Designing a nanobody against a Halanaerobium methyltransferase

The target is a protein from Halanaerobium annotated as "methyltransferase small", and the sequence used here may be one domain of it.

Target sequence: MEKIHYLIENELEIIQDDRFFKFGTDSVLLANFVKLRRGDQVIDLGTGSGVIPLLLAYKNPEIKVTGVEIQAEAAALAQKNVEFNNLSEQIEIVNQDLCTLDSKYKTGSFDVVVSNPPYLPVASGKLKENDYVAIARHELKADLEAVVAEAARLLKYGGHFFLVHRAERLTEVIETLARHNCQAKELRLVQARQDKEADIFLLKAKKGANPGLRVKPVLIIYQADSSEYTAELKEIYGL

The binder is a nanobody, a single antibody domain of 113 residues.

Starting sequence: DVQLVESGGGLVQPGGSLRLSCAASESLANIPKMAWYRQGPGEQRELVAVILKSGSTIYADSVKGRFTISRDNAKNMVYLLMSNLRPEDTAVYYCNRYRKTPWGQGTQVTVSS

Backbone model:
């Protein structure tokens, strides 16, 4: 069932459908982490319902954003969201497998790539020690490799790749980026509460750069012993 | 500045149908989102349906599959076709641009035996 929610309170709305993947805080935090220059060509790999393109275009009136989504129903919802918010002049939605984008976009044609790739393996949850565990881990690694490889291909030299992912995979992500001539340059860990481990990270990588990572102050979602957002989270949502 | 006049309400039995009309004083061609709302006795006004310039629609869960919103930009009309009406659909129905004020007088729909 389709329902309308605020992405930014009283300013930006999104249509969600219970039958599809719902957007999460991860995509909102990633869009807030992205810093753009006037005229940047931006592409979001795996855009889902279009959360990231909506937020980037809303905050940056002079940029153009392409959102790529393999699932036809999700891409149609993303297009509906673009129209709903009157952002059709800034945002293009493309229903296509990211692994086939070389048919449409030349190497080095974007300034910025953004992605919130899937976190869970095909057989999520606890698996018995056997071939199922090995297969699930292999497929998740292949999915990450595909996203990073395509991001690196699409980027101009000196261009930036922004991503969000599970904190437990941080070292794998950094190693994968390095294999594709992209260096992690900024890292921001995100955790539910001050006294908890980070669940996810936000990462800015740069194509063709030298090593040298800056670790930013942690982003904390909730106030201590409360379901209330921190001031920073409230500002991100316009609360 | 756009005047919107709702009509077509009335008394119907449960399971019945009605078609509400909304006449606009100016062209709808440049209005990206038109909507129907309703307000039941003692209730807050709630969104019923939205129609985009492209013809794409969004419905409240309570009416999906029973109500159909449409727009005719050439006639400056928005419609709400209501079928399989239930007593809980009893309300004053309002037509407006999505999230805009002011409200018109609305049209009363009463579903009762």
């Amino acid at each position: 069932m389709e329902k309308i929610h605020y992405l930014i309170e009283n300013e930006l709305e999104i249509i969600q459908d219970d039958r599809f993947f719902k957007f999460g805080t991860d995509s909102v935090l990633l869009a807030n982490f992205v810093k753009l220059r006037r005229g940047d060509q931006v592409i979001d790999l795996g855009t889902g319902s279009g959360v990231i393109p909506l937020l980037l275009a809303y905050k940056n009136p002079e940029i153009k954003v392409t959102g790529v989504e393999i699932q036809a129903e999700a891409a149609a919802l993303a297009q509906k969201n673009v129209e709903f918010n009157n952002l059709s002049e800034q945002i293009e939605i493309v229903n296509q497998d990211l692994c086939t984008l070389d048919s449409k976009y030349k190497t080095g044609s974007f300034d910025v790539v953004v992605s919130n790739p899937p976190y869970l393996p095909v057989a999520s949850g606890k698996l018995k020690e056997n071939d199922y565990v090995a297969i699930a881990r292999h497929e998740l690694k292949a999915d990450l490799e595909a996203v990073v490889a395509e991001a690196a291909r699409l980027l101009k030299y000196g261009g930036h790749f922004f991503l969000v992912h599970r904190a437990e995979r941080l070292t794998e992500v950094i190693e994968t980026l390095a294999r594709h001539n992209c260096q992690a340059k900024e890292l921001r860990l995100v955790q539910a509460r001050q006294d908890k481990e980070a669940d996810i990270f936000l990462l800015k990588a740069k194509k063709g750069a030298n090593p040298g990572l800056r670790v930013k102050p942690v982003l904390i979602i909730y106030q201590a012993d409360s379901s209330e957002y921190t001031a920073e989270l409230k500002e991100i949502y316009g609360l | 500045d756009v005047q919107l006049v709702e009509s077509g309400g009335g008394l119907v039995q449960p399971g019945g149908s009605l078609r509400l009309s909304c006449a606009a004083s100016e062209s709808l061609a440049n209005i990206p989102k038109m909507a129907w709302y309703r307000q039941g006795p003692g209730e807050q006004r709630e969104l019923v349906a939205v129609i985009l310039k492209s013809g794409s629609t969004i419905y409240a869960d309570s009416v999906k599959g029973r109500f159909t919103i449409s727009r005719d930009n050439a006639k400056n009309m928005v419609y709400l076709l209501m079928s399989n009406l239930r007593p809980e659909d009893t309300a004053v129905y309002y037509c407006n641009r999505y999230r805009k004020t002011p409200w018109g007088q609305g049209t009363q729909v009463t579903v009762s035996s």

Residues are numbered sequentially along each chain, with no antibody numbering scheme. Every structure and every effect on binding described here is computed rather than measured.

The site on the target has a strand side, which includes Lys3, Ile4, Tyr6, Glu13 and Ile15, and a helical side with Lys80, Glu83 and Phe84. Met1 and Asn86 lie in loops. The nanobody meets it with all three binding loops, CDR1 to CDR3, and part of its framework. Each round tests a substitution in the working design, the best version so far.

The first round tries T57W in CDR2. Of the two, the working design and this variant, the working design is predicted to be the far better binder. The binder's Thr57 hydrogen bonds to the target's Lys80 through its backbone, and with tryptophan there is no reliable model of the complex. Tryptophan has the same backbone atoms, so its bulk may be disturbing the loop, though the contacts do not show how. Thr57 stays.

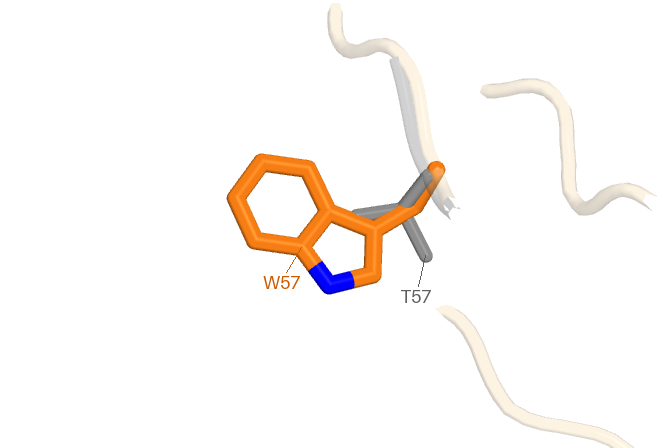
T57W in close-up, with the old side chain in gray and the new one in orange; target residues, blue in these views, are too distant to be drawn here. Dashes in these pictures mark polar contacts in a single prediction; the text follows the consensus of the predictions, so the two can differ.

Next door in CDR2, the substitution is I58V, and the predicted outcome is essentially no change in binding. The binder's Ile58 rests against the target's Ile4, Ile15 and Phe84. Valine, one carbon smaller, still reaches both isoleucines but loses Phe84. A compact, branched hydrophobic side chain seems to be enough here, but with nothing gained, the working design keeps isoleucine.

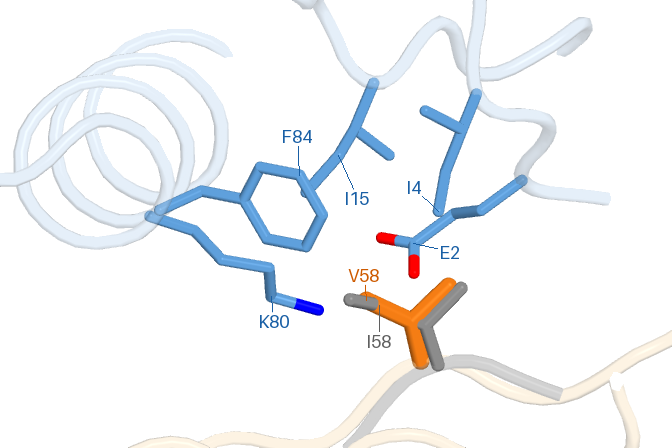
I58V with the target's Glu2, Ile4, Ile15, Lys80 and Phe84.

With Y98H in CDR3, the nanobody likely ranks far below the working design as a binder. Its Tyr98 lies against the target's Ile4, Glu13 and Phe84 and hydrogen bonds to Glu13, linking the two sides of the site. The histidine variant has no dependable placement on the target. Its ring is smaller and more polar, and probably cannot cover the hydrophobic residues while also reaching the glutamate. The substitution is dropped.

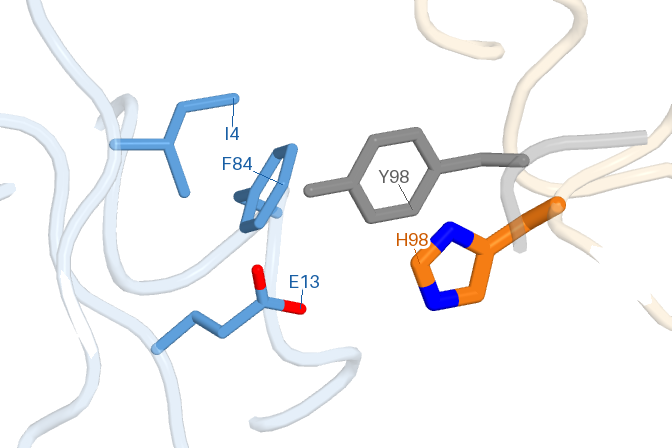
Y98H, laid onto the earlier design's pose, with the target's Ile4, Glu13 and Phe84.

With L52D in CDR2, the binder's hold on the target is expected to loosen greatly. Leu52 sits against the target's Glu83 and Phe84, whereas the aspartate variant yields no convincing complex. A plausible reading is that it removes a nonpolar surface from the phenylalanine and puts a negative charge beside a glutamate. Leucine remains.

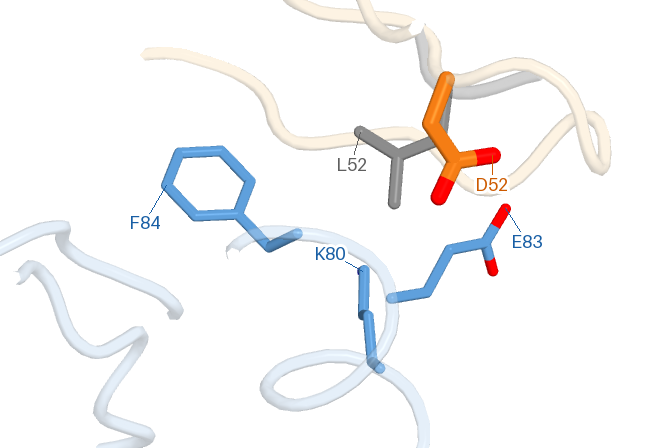
L52D, laid onto the earlier design's pose, with the target's Lys80, Glu83 and Phe84.

As a variant of the working design, I58Y is predicted to be a much weaker binder. Isoleucine's contacts with the target's Ile4, Ile15 and Phe84 give way to a complex too uncertain to interpret. Since valine is tolerated here, the likely problem is size and shape: a long, rigid ring may not fit where a small branched side chain does. Ile58 is retained.

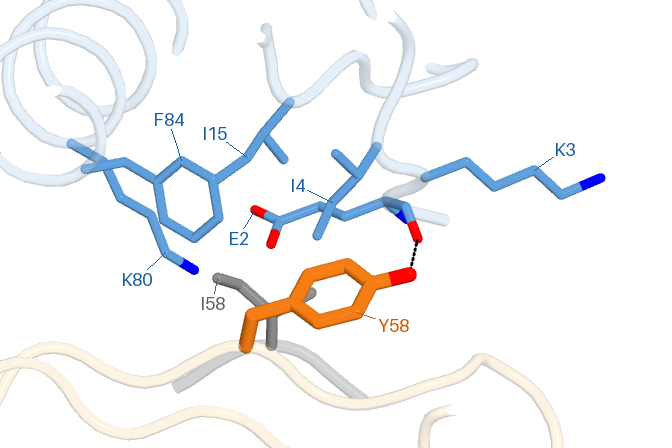
I58Y with the target's Glu2, Lys3, Ile4, Ile15, Lys80 and Phe84.

Back at position 52, L52H probably impairs binding severely. Leucine's packing against the target's Glu83 and Phe84 again has no trustworthy counterpart in the variant. Histidine carries no negative charge, so repulsion from Glu83 cannot explain both results. The simpler inference is that this spot favors a nonpolar side chain of leucine's shape, and Leu52 stays.

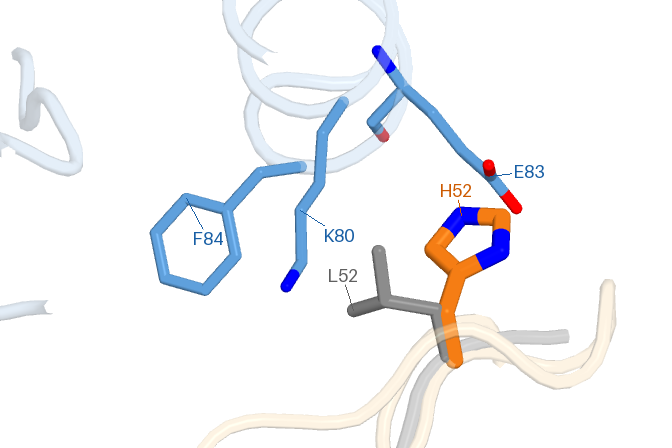
L52H, laid onto the earlier design's pose, with the target's Lys80, Glu83 and Phe84.

The next round tries Y98T, and between this variant and the working design, the prediction strongly favors the working design. Tyrosine's contacts with the target's Ile4, Glu13 and Phe84 are replaced by no clear binding mode. Threonine also has a hydroxyl, but it sits close to the backbone, presumably too far back to do the same job, and there is no ring to pack. Tyrosine is kept.

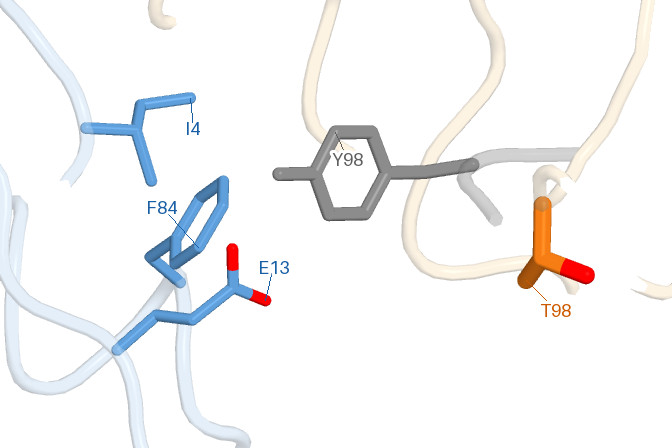
Y98T, laid onto the earlier design's pose, with the target's Ile4, Glu13 and Phe84.

The same position now receives Y98K, and the computed outcome is a steep decline in binding. Lysine is long and could in principle pair with the target's Glu13, tyrosine's hydrogen bond partner, yet the variant finds no credible fit. Together with histidine and threonine, this suggests that a polar group is not enough without the broad ring against Ile4 and Phe84. Tyr98 stays.

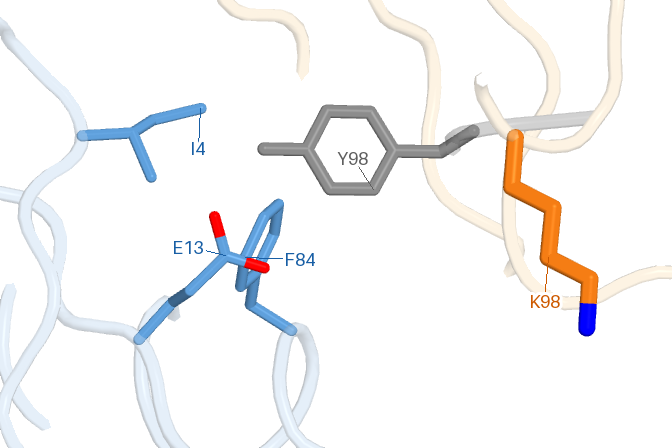
Y98K, laid onto the earlier design's pose, with the target's Ile4, Glu13 and Phe84.

With P32D in CDR1, the nanobody likely ranks below the working design as a binder. Pro32 leans on the target's Asn86. Aspartate trades that packing for a hydrogen bond to the same residue, and elsewhere the binder's Tyr98 loses touch with the target's Ile4. The new bond apparently does not make up for the lost packing, and a negative charge may be unwelcome near the target's Glu83. The working design keeps proline.

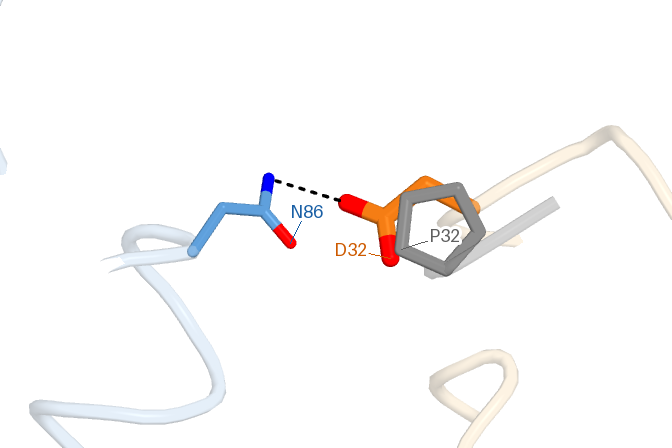
P32D with the target's Asn86.

With R99K in CDR3, the binder's hold on the target is predicted to tighten. Arg99 hydrogen bonds to the target's Tyr6, and both packs against Glu13 and forms a salt bridge with it. Lysine keeps the hydrogen bond and salt bridge without the packing, while in CDR2 the backbone of the binder's Lys53 gains a hydrogen bond to the target's Glu83. The slimmer side chain may let the nanobody settle differently, although the local contacts alone do not explain the gain. R99K joins the working design.

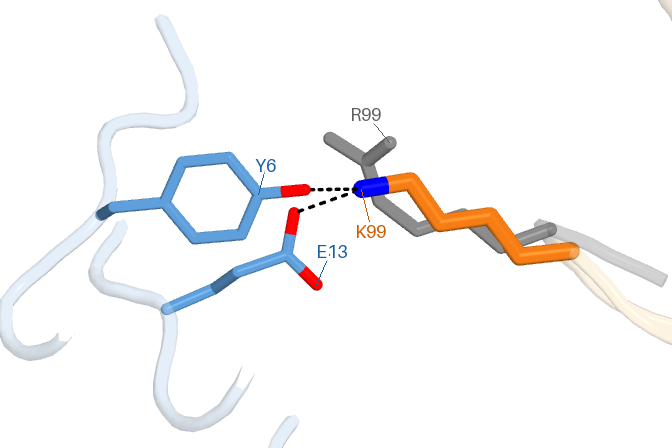
R99K with the target's Tyr6 and Glu13.

As a variant of this new working design, S56I in CDR2 is expected to be a far weaker binder. The small Ser56 sits against the target's Lys80, and with isoleucine the complex can no longer be modelled with confidence. A bulky nonpolar group may crowd this charged stretch of helix or distort the loop. Serine is retained.

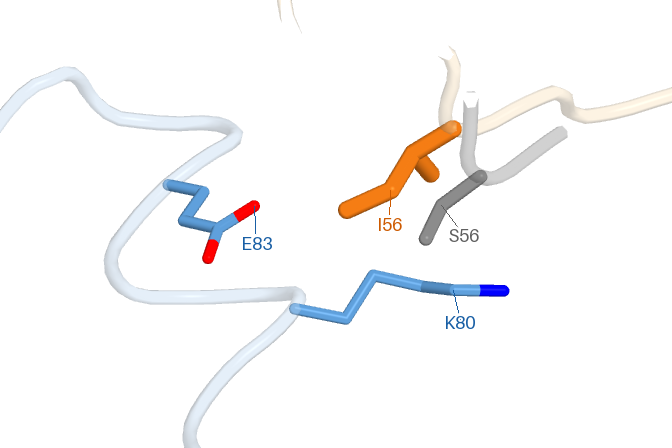
S56I with the target's Lys80 and Glu83.

S54K, also in CDR2, probably impairs binding. Ser54 hydrogen bonds to the target's Glu83 through both its side chain and its backbone. Lysine merely rests against the glutamate, with no salt bridge, and the backbone bond from the binder's Lys53 disappears too. A short, well-placed hydrogen bond donor seems to be worth more here than an opposite charge on a long chain. Ser54 stays.

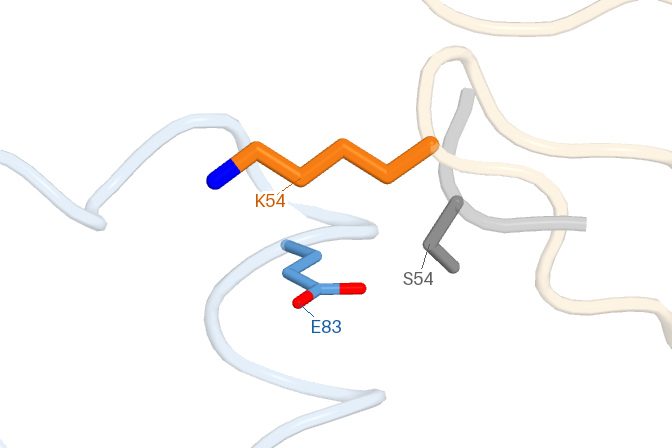
S54K with the target's Glu83.

Returning to CDR1, the round tries P32N, and of the two designs the variant is the better predicted binder. Where proline only packs against the target's Asn86, asparagine keeps that packing and adds hydrogen bonds to Asn86 and to the backbone of Glu83. The backbone bonds from the binder's Lys53 and Ser54 to Glu83 are lost, evidently at an acceptable price. Aspartate has nearly the same shape, but asparagine is neutral and can donate a hydrogen bond to a backbone carbonyl, which may explain their opposite outcomes. P32N is carried forward alongside R99K.

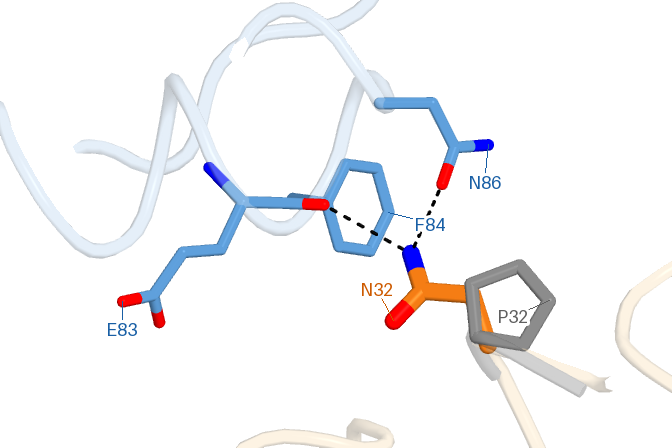
P32N with the target's Glu83, Phe84 and Asn86.

The next substitution is S56L, and the predicted result is a large decline in binding. Serine touches only the target's Lys80, while leucine packs against both Lys80 and Glu83. However, the binder's Asn32 loses its hydrogen bonds to Asn86 and the Glu83 backbone, and its Ser54 loses the bond to Glu83. As with isoleucine, the added bulk appears to be the trouble, perhaps by nudging the nanobody away from its polar partners. Ser56 stays.

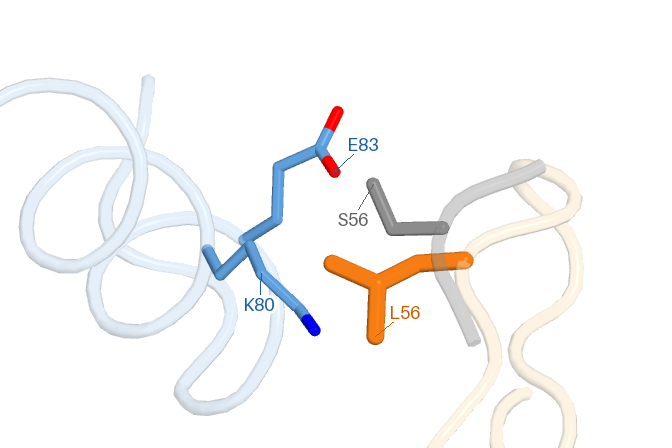
S56L with the target's Lys80 and Glu83.

The best design overall is the starting nanobody with P32N and R99K. It is predicted to bind far better than the start, though its modelled interface is only moderately confident.

Final sequence: DVQLVESGGGLVQPGGSLRLSCAASESLANINKMAWYRQGPGEQRELVAVILKSGSTIYADSVKGRFTISRDNAKNMVYLLMSNLRPEDTAVYYCNRYKKTPWGQGTQVTVSS

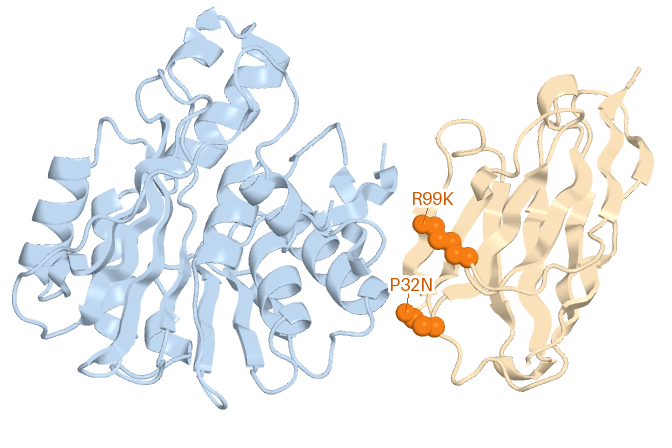
The whole final complex, with the target in pale blue, the binder in pale orange and the side chains that differ from the start as orange spheres.

What the predictions favor against this target is fitted hydrophobic packing around its Phe84, bordered by precise polar contacts. The binder's Tyr98 and Leu52 appear to carry that center, the first with a ring that also hydrogen bonds to the target's Glu13, the second with a nonpolar side chain. Position 58 suits isoleucine or valine. At the edges, the models prefer a neutral amide at 32 for the target's Asn86 and Glu83 backbone, serine at 54 for Glu83, and lysine at 99 for Tyr6 and Glu13. The binder's Lys33 against Phe84, and its framework Asp61 and Lys64 at the target's N-terminus, also make contacts but remain untested.

The predictions argue against large side chains at 56 and 57, tyrosine at 58, polar replacements at 52, smaller or nonaromatic ones at 98, and a negative charge at 32. Nor do they reward lysine at 54, even with a glutamate right beside it.